The target was a PemK-like protein from Eubacteriales.

Target sequence: MIGKIYWVIFKYYDNVKHSMSFKKRPVLIIGEADRKDYVVLPISRVTRKEHLDMRYDFEMQGKDYPALLLKATSYVRTHKQTVVNIGELAECIADFREEYPEAYISVMALVEEFQKELINKAF

Starting antibody Fv, with VH and VL each numbered sequentially: VH: QVQLQQSGPRLVRPSQTLSLTCAISGDSSSPVISYGSWIRQSPSRGLEWLGRTLLQISGFNDYAVSVKSRITVNPDTSRNQFTLQLNSVTPEDTALYYCARQPQEALGSYFDYWGQGTLVTVSS VL: QSALTQPASVSGSPGQSITISCTGTSSDVAAGRSVTWYQQHPDKAPKVLLYYVNKRASGVSSRFSGSKSGNTASLTISGLQAEDQADYHCSSRAGIEELVFGGGTKLTVL

Structure prediction before any mutation:
């Protein structure tokens, strides 16, 4: 599981419909949190530059990551760790750590840096 | 121990809708999301992936470009089934139709369980 | 017009090794990165042999191996046996949400 990219099915409140809806989002699995629970990093296209985190959004262009089949420039959001259950994971898209081991190390270095910052601010 | 059982008519007239159903049975203890796909096989075209749906949640479909204007694939979560509807059929749609399951861990998208196949003839 | 090209037929004698190729016909097809191989005996559904180029499915003999070079994946069957006579299909993604199959290869064991 770890180092692989999955689709996750994620539930959100739709303000237009005034009801719950579902979206499919890609995530990079980086660890286990508990039995059948995984720590993931969201992968997103960011269409507005003001929403990018210049420090913690890891950029991926399709030409540099052909095994990921990206349709547009995408970002691993290393500061937005989330826990998902195995029942929310839909499909394994690619093995990111196997295909791009140097990029995976860079992503995890940003995760480590963010965690240090988080801990320092909590004291 | 997962089994896929297909049902539906074997003869369809041109311009009508081809409809098939795939019923899934077996070990239901896993809470794992998966896809159901439809694949057809003919001597002239070989194996041809048509489309898929998430089995557990409706509204998540992917369709092959070649049939996208004519195809609908839907889950029936209450009956643990999924369906194919292919509109406006012609004799070129004559094929052996399979349903298949794509497991959550199908890196590179492979099908671990297949239905028995249904030979559908489109003829007047 | 398959997006994946396979030879129409190959043949070999018992004990020999044979190789079947699968090449993407455009840069959008990930043949060398995510190819799956299926074996299909007459009147049966396909059965997965290898996935993600070279990973063996559960219960598949080590006589079946996979490799890649550029946008071409290869299936190698060593120690050819009579029961290996079958059709062999490759498949790959043609985009994150599309799957394609090769035209198939008929293996004859002489």
């Amino acid at each position: 599981m770890i180092g692989k990219i999955y689709w996750v099915i994620f539930k959100y409140y739709d303000n237009v419909k005034h009801s719950m809806s579902f979206k499919k989002r890609p995530v990079l699995i980086i660890g286990e949190a508990d039995r059948k629970d995984y720590v993931v990093l969201p992968i997103s296209r960011v269409t507005r530059k003001e929403h990018l985190d210049m420090r913690y959004d890891f950029e991926m262009q399709g030409k540099d990551y052909p095994a990921l089949l990206l349709k547009a420039t995408s970002y691993v959001r290393t500061h937005k760790q989330t826990v998902v259950n195995i029942g929310e994971l839909a499909e394994c898209i690619a093995d990111f750590r196997e295909e791009y081991p140097e990029a995976y190390i860079s992503v995890m270095a940003l995760v480590e840096e963010f965690q240090k910052e988080l801990i320092n601010k909590a004291f | 121990q997962v089994q896929l059982q297909q049902s539906g008519p074997r003869l369809v007239r041109p311009s009508q809708t081809l409809s098939l159903t795939c019923a899934i049975s077996g070990d239901s203890s896993s809470p794992v999301i998966s896809y159901g796909s439809w694949i057809r096989q003919s001597p002239s075209r070989g194996l041809e992936w048509l489309g898929r749906t998430l089995l557990q949640i409706s509204g998540f479909n992917d369709y092959a470009v070649s049939v996208k204007s004519r195809i609908t694939v839907n889950p029936d979560t209450s009956r643990n089934q999924f369906t194919l509807q292919l509109n406006s059929v012609t004799p070129e749609d004559t094929a052996l139709y399979y349903c298949a399951r794509q497991p959550q861990e199908a890196l590179g998208s492979y099908f671990d369980y297949w239905g028995q196949g249904t030979l559908v003839t489109v003829s007047s | 017009q398959s997006a994946l090209t396979q030879p129409a037929s190959v043949s070999g004698s018992p004990g020999q090794s044979i190789t079947i190729s699968c090449t993407g016909t455009s840069s959008d097809v990930a043949a060398g990165r995510s190819v799956t191989w299926y074996q299909q005996h007459p009147d049966k559904a396909p059965k997965v042999l290898l996935y993600y180029v070279n990973k063996r499915a559960s219960g598949v003999s080590s006589r079946f191996s996979g490799s890649k070079s550029g946008n071409t994946a290869s299936l190698t069957i060593s120690g050819l046996q009579a029961e290996d006579q079958a059709d062999y299909h490759c498949s790959s993604r043609a985009g994150i949400e599309e799957l394609v199959f090769g035209g198939g290869t008929k293996l004859t064991v002489l």

All structures and outcomes described here were predicted by computation and judged at the binding interface; none was measured.

The first variant carried VH Gln104Phe in CDR-H3, and predicted affinity fell relative to the starting design, which served as the reference. The glutamine had rested against target Tyr6 and Leu89 and hydrogen-bonded to the backbone of target Ile86 and Leu89, while its own backbone paired with that of target Cys92. The variant could not be placed reliably on the target. A phenyl ring cannot replace the hydrogen bonds of an amide, which may account for the loss.

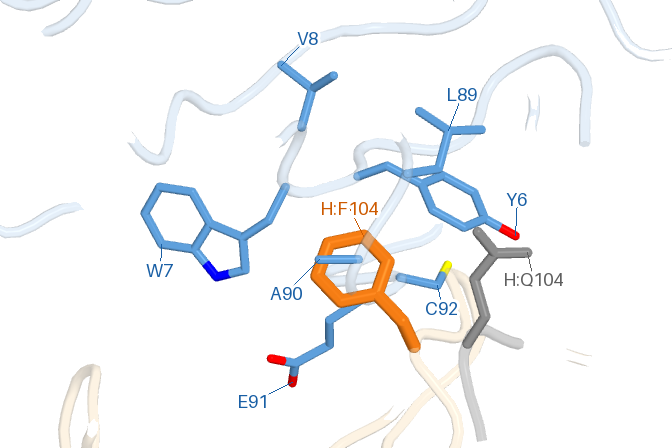
VH Gln104Phe is overlaid on the reference pose near target Tyr6, Leu89 and Cys92, with the old side chain in gray, the new one in orange and target residues in blue. These views use one predicted model apiece and draw its polar contacts as dashes; the text counts only contacts that most of the models share.

VH Ala106Val and VL Glu97Ser, made together, were predicted to destabilize the complex. The CDR-H3 alanine had only grazed target Cys92, whereas the CDR-L3 glutamate had formed a salt bridge with target Lys71. No dependable binding geometry emerged for the variant. Serine lacks the charge for that bridge, and valine might have crowded its loop, but the effects could not be separated.

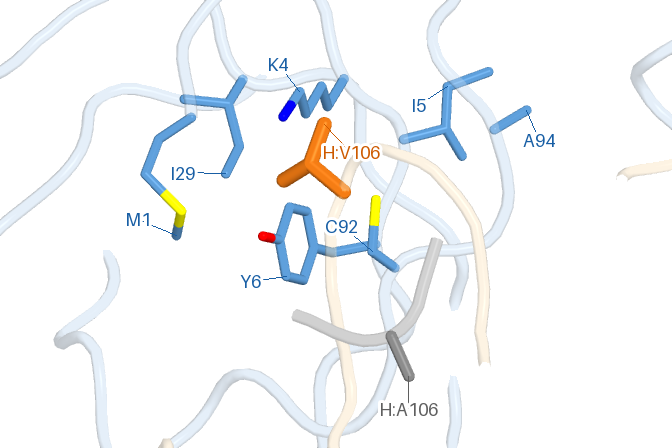
VH Ala106Val is superimposed on the reference pose, with target Lys4, Tyr6, Cys92 and Ala94 nearby.

With VH Glu105Tyr in CDR-H3, predicted affinity dropped. The glutamate had made only glancing contact with target Tyr6 and Cys92, and the variant's position was uncertain, so the contacts did not explain the result.

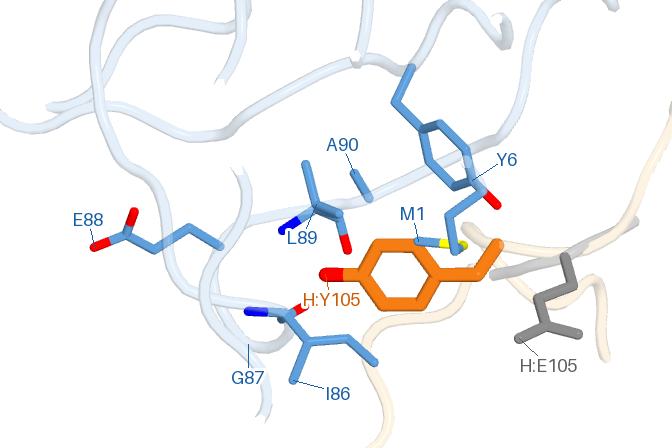
VH Glu105Tyr is laid over the reference pose beside target Met1, Tyr6 and Ile86 through Ala90.

The next variant combined VH Gln102Tyr and VH Leu107Tyr in CDR-H3 and was predicted to destabilize the complex. The glutamine had hydrogen-bonded to target Glu91, and the leucine had covered target Cys92 and Ala94 on the same strand. The new contacts could not be established. Either large ring may have fitted poorly against that strand.

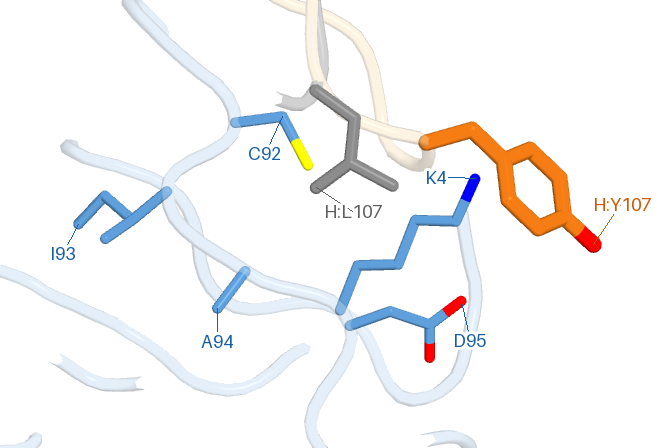
VH Leu107Tyr is overlaid on the reference pose next to target Lys4 and Cys92 through Asp95.

VH Glu105Phe lowered predicted affinity. There was no trustworthy structure to compare with the glutamate's light contacts to target Tyr6 and Cys92. Since both aromatic replacements fared poorly here, the site may have lacked room for a ring or benefited from the negative charge.

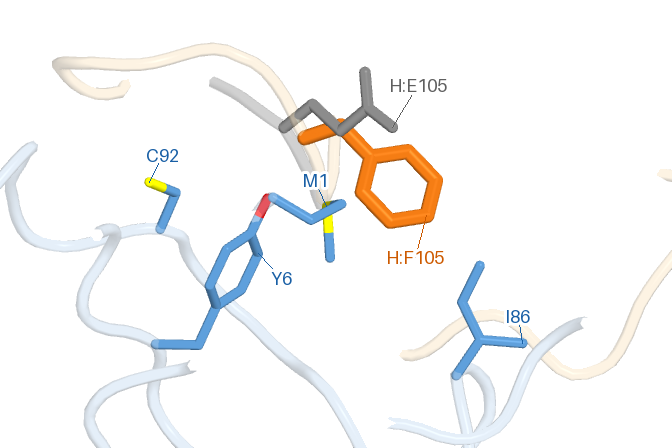
VH Glu105Phe is shown with target Met1, Tyr6, Ile86 and Cys92.

With VH Ile33Leu in CDR-H1, predicted affinity rose sharply. The isoleucine had lain against target Ile9, Gly87, Glu88 and Ala90. Leucine kept most of this patch, giving up target Gly87 and reaching target Leu89. The two side chains are equal in size but branch at different carbons, so the gain probably came from a better fit in shape. This variant became the reference.

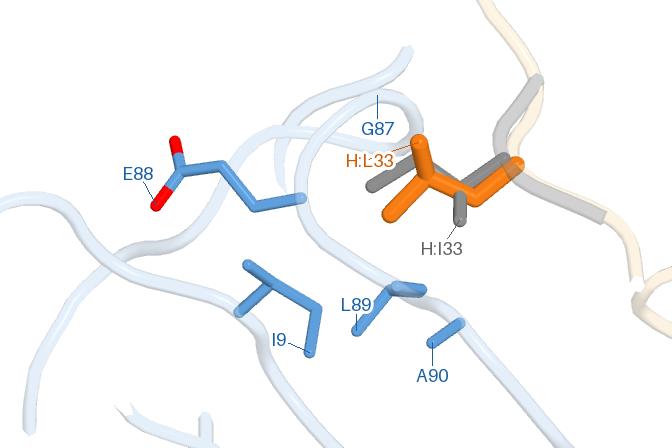
VH Ile33Leu is shown against target Ile9 and Gly87 through Ala90.

VL Tyr52Val in CDR-L2 was predicted to destabilize the complex severely. The tyrosine had leaned on target Asp95 and Glu99, hydrogen-bonding to the backbone of the former and also to the latter. Valine, shorter and without a hydroxyl, made no lasting contact. VL Arg33 gained a salt bridge to target Glu99, but VL Lys68 lost its own, and VH Val32 left target Ile86. The tyrosine's reach and hydrogen bonding may both have mattered.

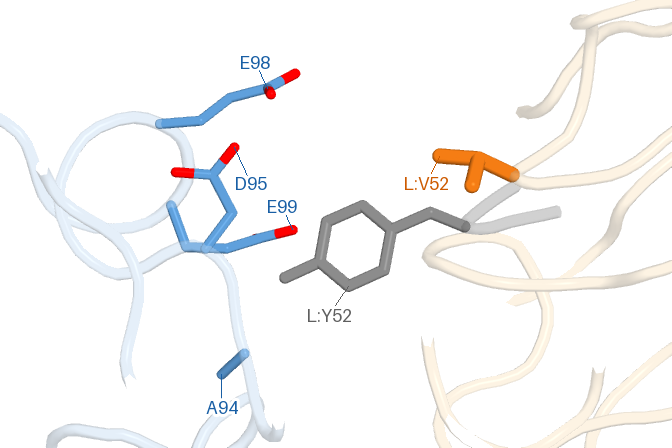
VL Tyr52Val is shown with target Ala94, Asp95, Glu98 and Glu99.

After VH Leu54Asn in CDR-H2, predicted affinity fell steeply. The leucine had been one of several hydrophobic VH residues gathered around target Ile9. The variant's binding mode was unresolved, but a polar amide would plausibly pay to shed water there without finding a partner.

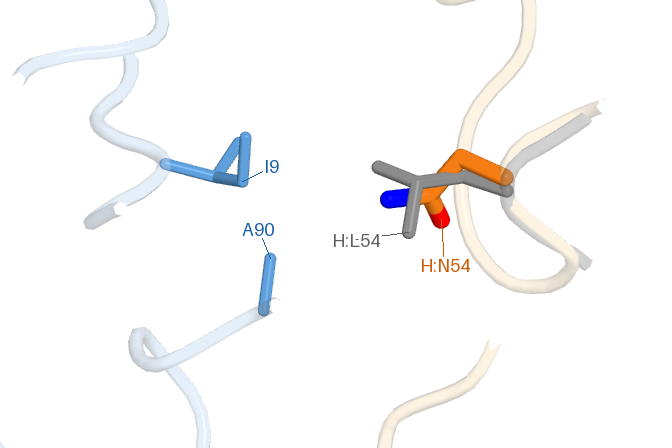
VH Leu54Asn is superimposed on the reference pose near target Ile9 and Ala90.

VH Gln104Asn and VH Leu107Pro were together predicted to stabilize the complex. The shorter amide lost target Tyr6 and Ile86 and no longer pressed against target Leu89, yet the hydrogen bonds to the backbone of target Leu89 and Cys92 survived. Proline covered target Cys92 and Ala94 as leucine had. Elsewhere, a backbone hydrogen bond linked VH Glu105 to target Tyr6, VH Leu33 reached target Gly87, and VL Arg33 met target Glu99, which lost its salt bridge to VL Lys68. The loop may have settled more comfortably, though neither change could be credited alone. Both entered the reference.

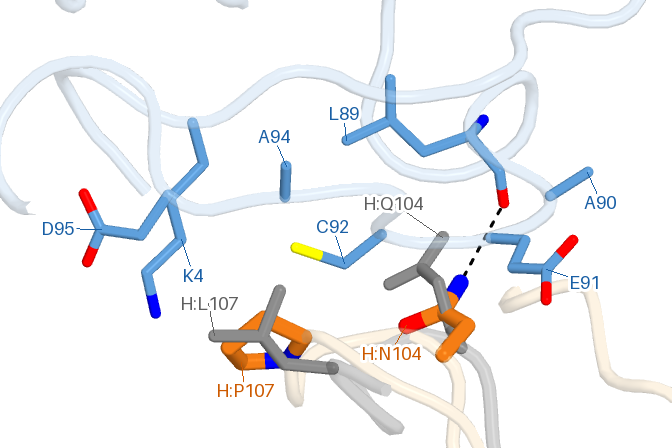
VH Gln104Asn and VH Leu107Pro are shown along target Leu89 through Cys92, Ala94 and Asp95.

Pairing VH Pro107Ile with VH Ser109Gly raised predicted affinity. Isoleucine sat on the same target residues, Cys92 and Ala94. The serine, also in CDR-H3, had only brushed target Glu91, and glycine made no persistent contact. New packing joined VH Asn104 to target Ala90, VL Tyr52 to target Ala94, and VL Ile96 to target Ile93. Meanwhile VH Tyr35 left target Glu91, and VH Glu105 lost its hydrogen bond to target Tyr6. The gain may have reflected this wider adjustment, and both changes were carried forward.

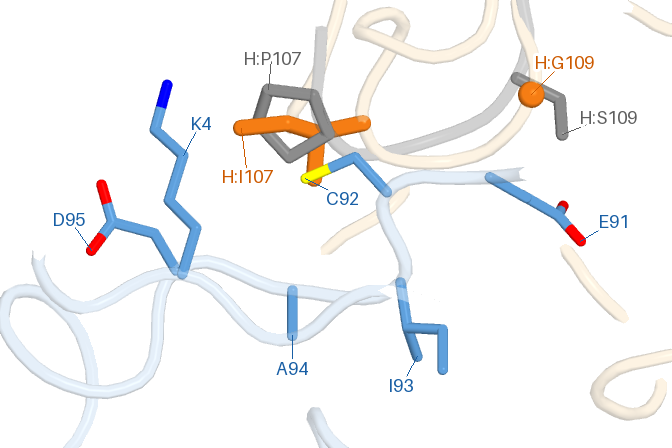
VH Pro107Ile and VH Ser109Gly are shown with target Lys4 and Glu91 through Asp95.

A variant with VH Leu54Tyr and VL Tyr52Ala showed a large fall in predicted affinity. The new VH tyrosine kept target Ile9 and added target Ala90, but VH Leu33 lost its hold on target Gly87, Glu88 and Leu89, perhaps through crowding. The VL alanine gave up all the old contacts with target Ala94, Asp95 and Glu99. Given the earlier valine result, the VL change might have sufficed, so the VH change could not be judged separately.

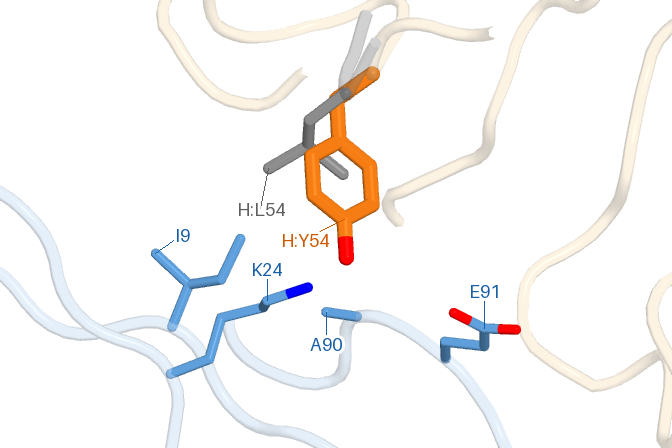
VH Leu54Tyr is shown among target Ile9, Lys24, Ala90 and Glu91.

VH Pro31Thr and VH Ile107Val left predicted affinity about the same. In CDR-H1, threonine skimmed target Gly87 just as proline had, while the CDR-H3 valine still covered target Cys92 and Ala94. VL Tyr52 lost its hydrogen bond to target Glu99, suggesting that this bond alone did not explain the tyrosine's value. The reference was retained.

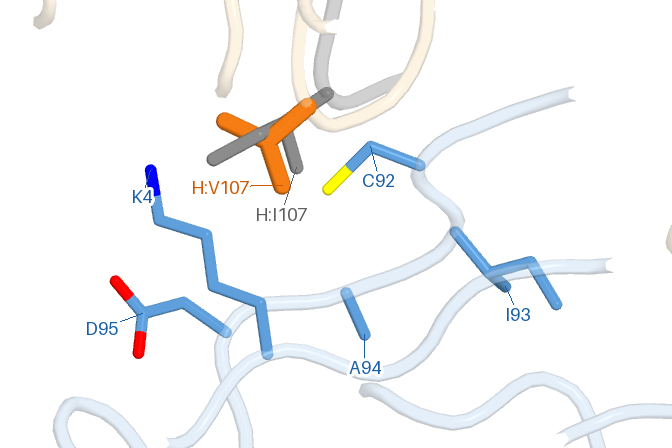
VH Ile107Val is shown beside target Lys4 and Cys92 through Asp95.

Together, VH Tyr35Asp in CDR-H1 and VH Arg52Leu in CDR-H2 were predicted to destabilize the complex greatly. The tyrosine had hydrogen-bonded to target Lys24, and the arginine had formed a salt bridge with target Glu91 despite lying near that lysine's positive charge. No reliable arrangement was found for the variant. Losing the bridge and placing an acid near target Glu91 probably outweighed any relief of repulsion.

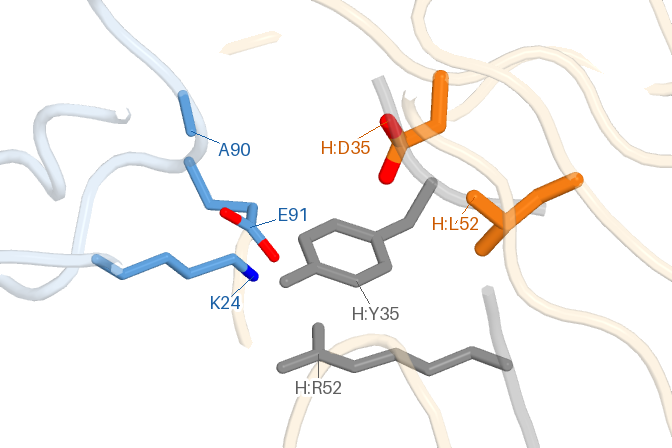
VH Tyr35Asp and VH Arg52Leu are shown with target Lys24, Ala90 and Glu91.

With VH Phe60Ile and VH Ile107Gly, predicted affinity dropped sharply. The CDR-H2 phenylalanine had spanned target Ile9, Phe22, Lys23 and Lys24, and the CDR-H3 isoleucine had covered target Cys92 and Ala94. The variant's placement was too uncertain to interpret. Both changes removed nonpolar surface, and either could have caused the loss.

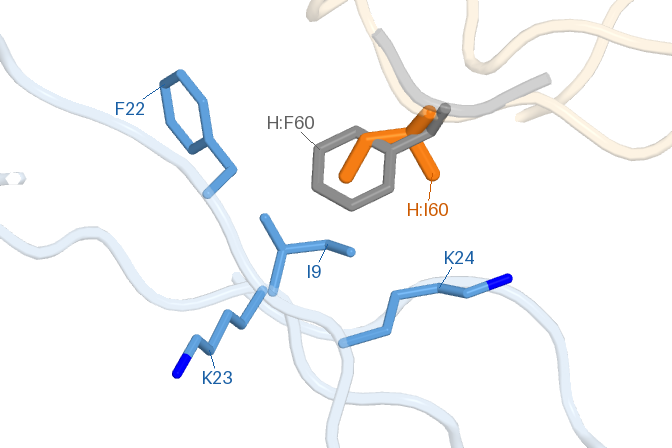
VH Phe60Ile is shown against target Ile9, Phe22, Lys23 and Lys24.

The best design overall carried VH Ile33Leu, Gln104Asn, Leu107Ile and Ser109Gly. Its predicted affinity was far above that of the start, and its interface was modelled with confidence.

Final sequence: VH: QVQLQQSGPRLVRPSQTLSLTCAISGDSSSPVLSYGSWIRQSPSRGLEWLGRTLLQISGFNDYAVSVKSRITVNPDTSRNQFTLQLNSVTPEDTALYYCARQPNEAIGGYFDYWGQGTLVTVSS VL: QSALTQPASVSGSPGQSITISCTGTSSDVAAGRSVTWYQQHPDKAPKVLLYYVNKRASGVSSRFSGSKSGNTASLTISGLQAEDQADYHCSSRAGIEELVFGGGTKLTVL

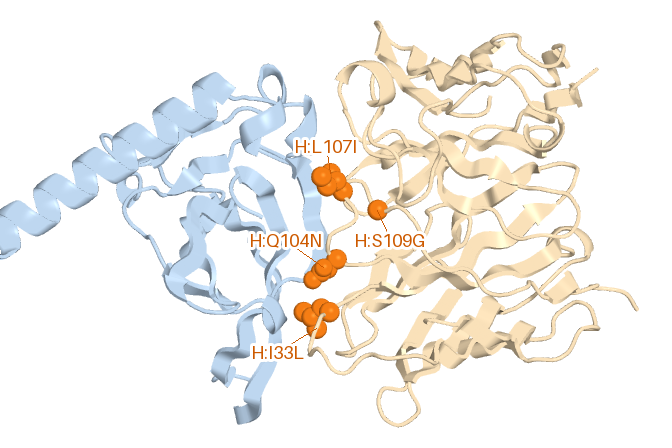
The final complex is shown with the target in pale blue, the binder in pale orange and side chains that differ from the start as orange spheres.

Against this target, the predictions favored a hydrophobic cluster of VH Leu33, Leu54, Ile57 and Phe60 around target Ile9, with leucine much preferred to isoleucine at VH 33. Along target Leu89 to Ala94, they favored an amide at VH 104 that could hydrogen-bond to the backbone, and a moderate nonpolar side chain at VH 107, where leucine, proline, isoleucine and valine all made the same contacts. They also favored tyrosine at VL 52, reaching target Asp95 and Glu99. The best model matched the target's charges, with VH Arg52 and VL Arg93 at target Glu91, VL Lys55 and VL Arg33 at target Glu98 and Glu99, and VL Glu97 at target Lys71.

The predictions disfavored the aromatic rings tried at VH 104 and 105, asparagine at VH 54, and small side chains at VL 52. On the weaker evidence of paired changes, they also argued against removing the charge of VH Arg52 or VL Glu97, shrinking VH Phe60, or putting tyrosine or glycine at VH 107.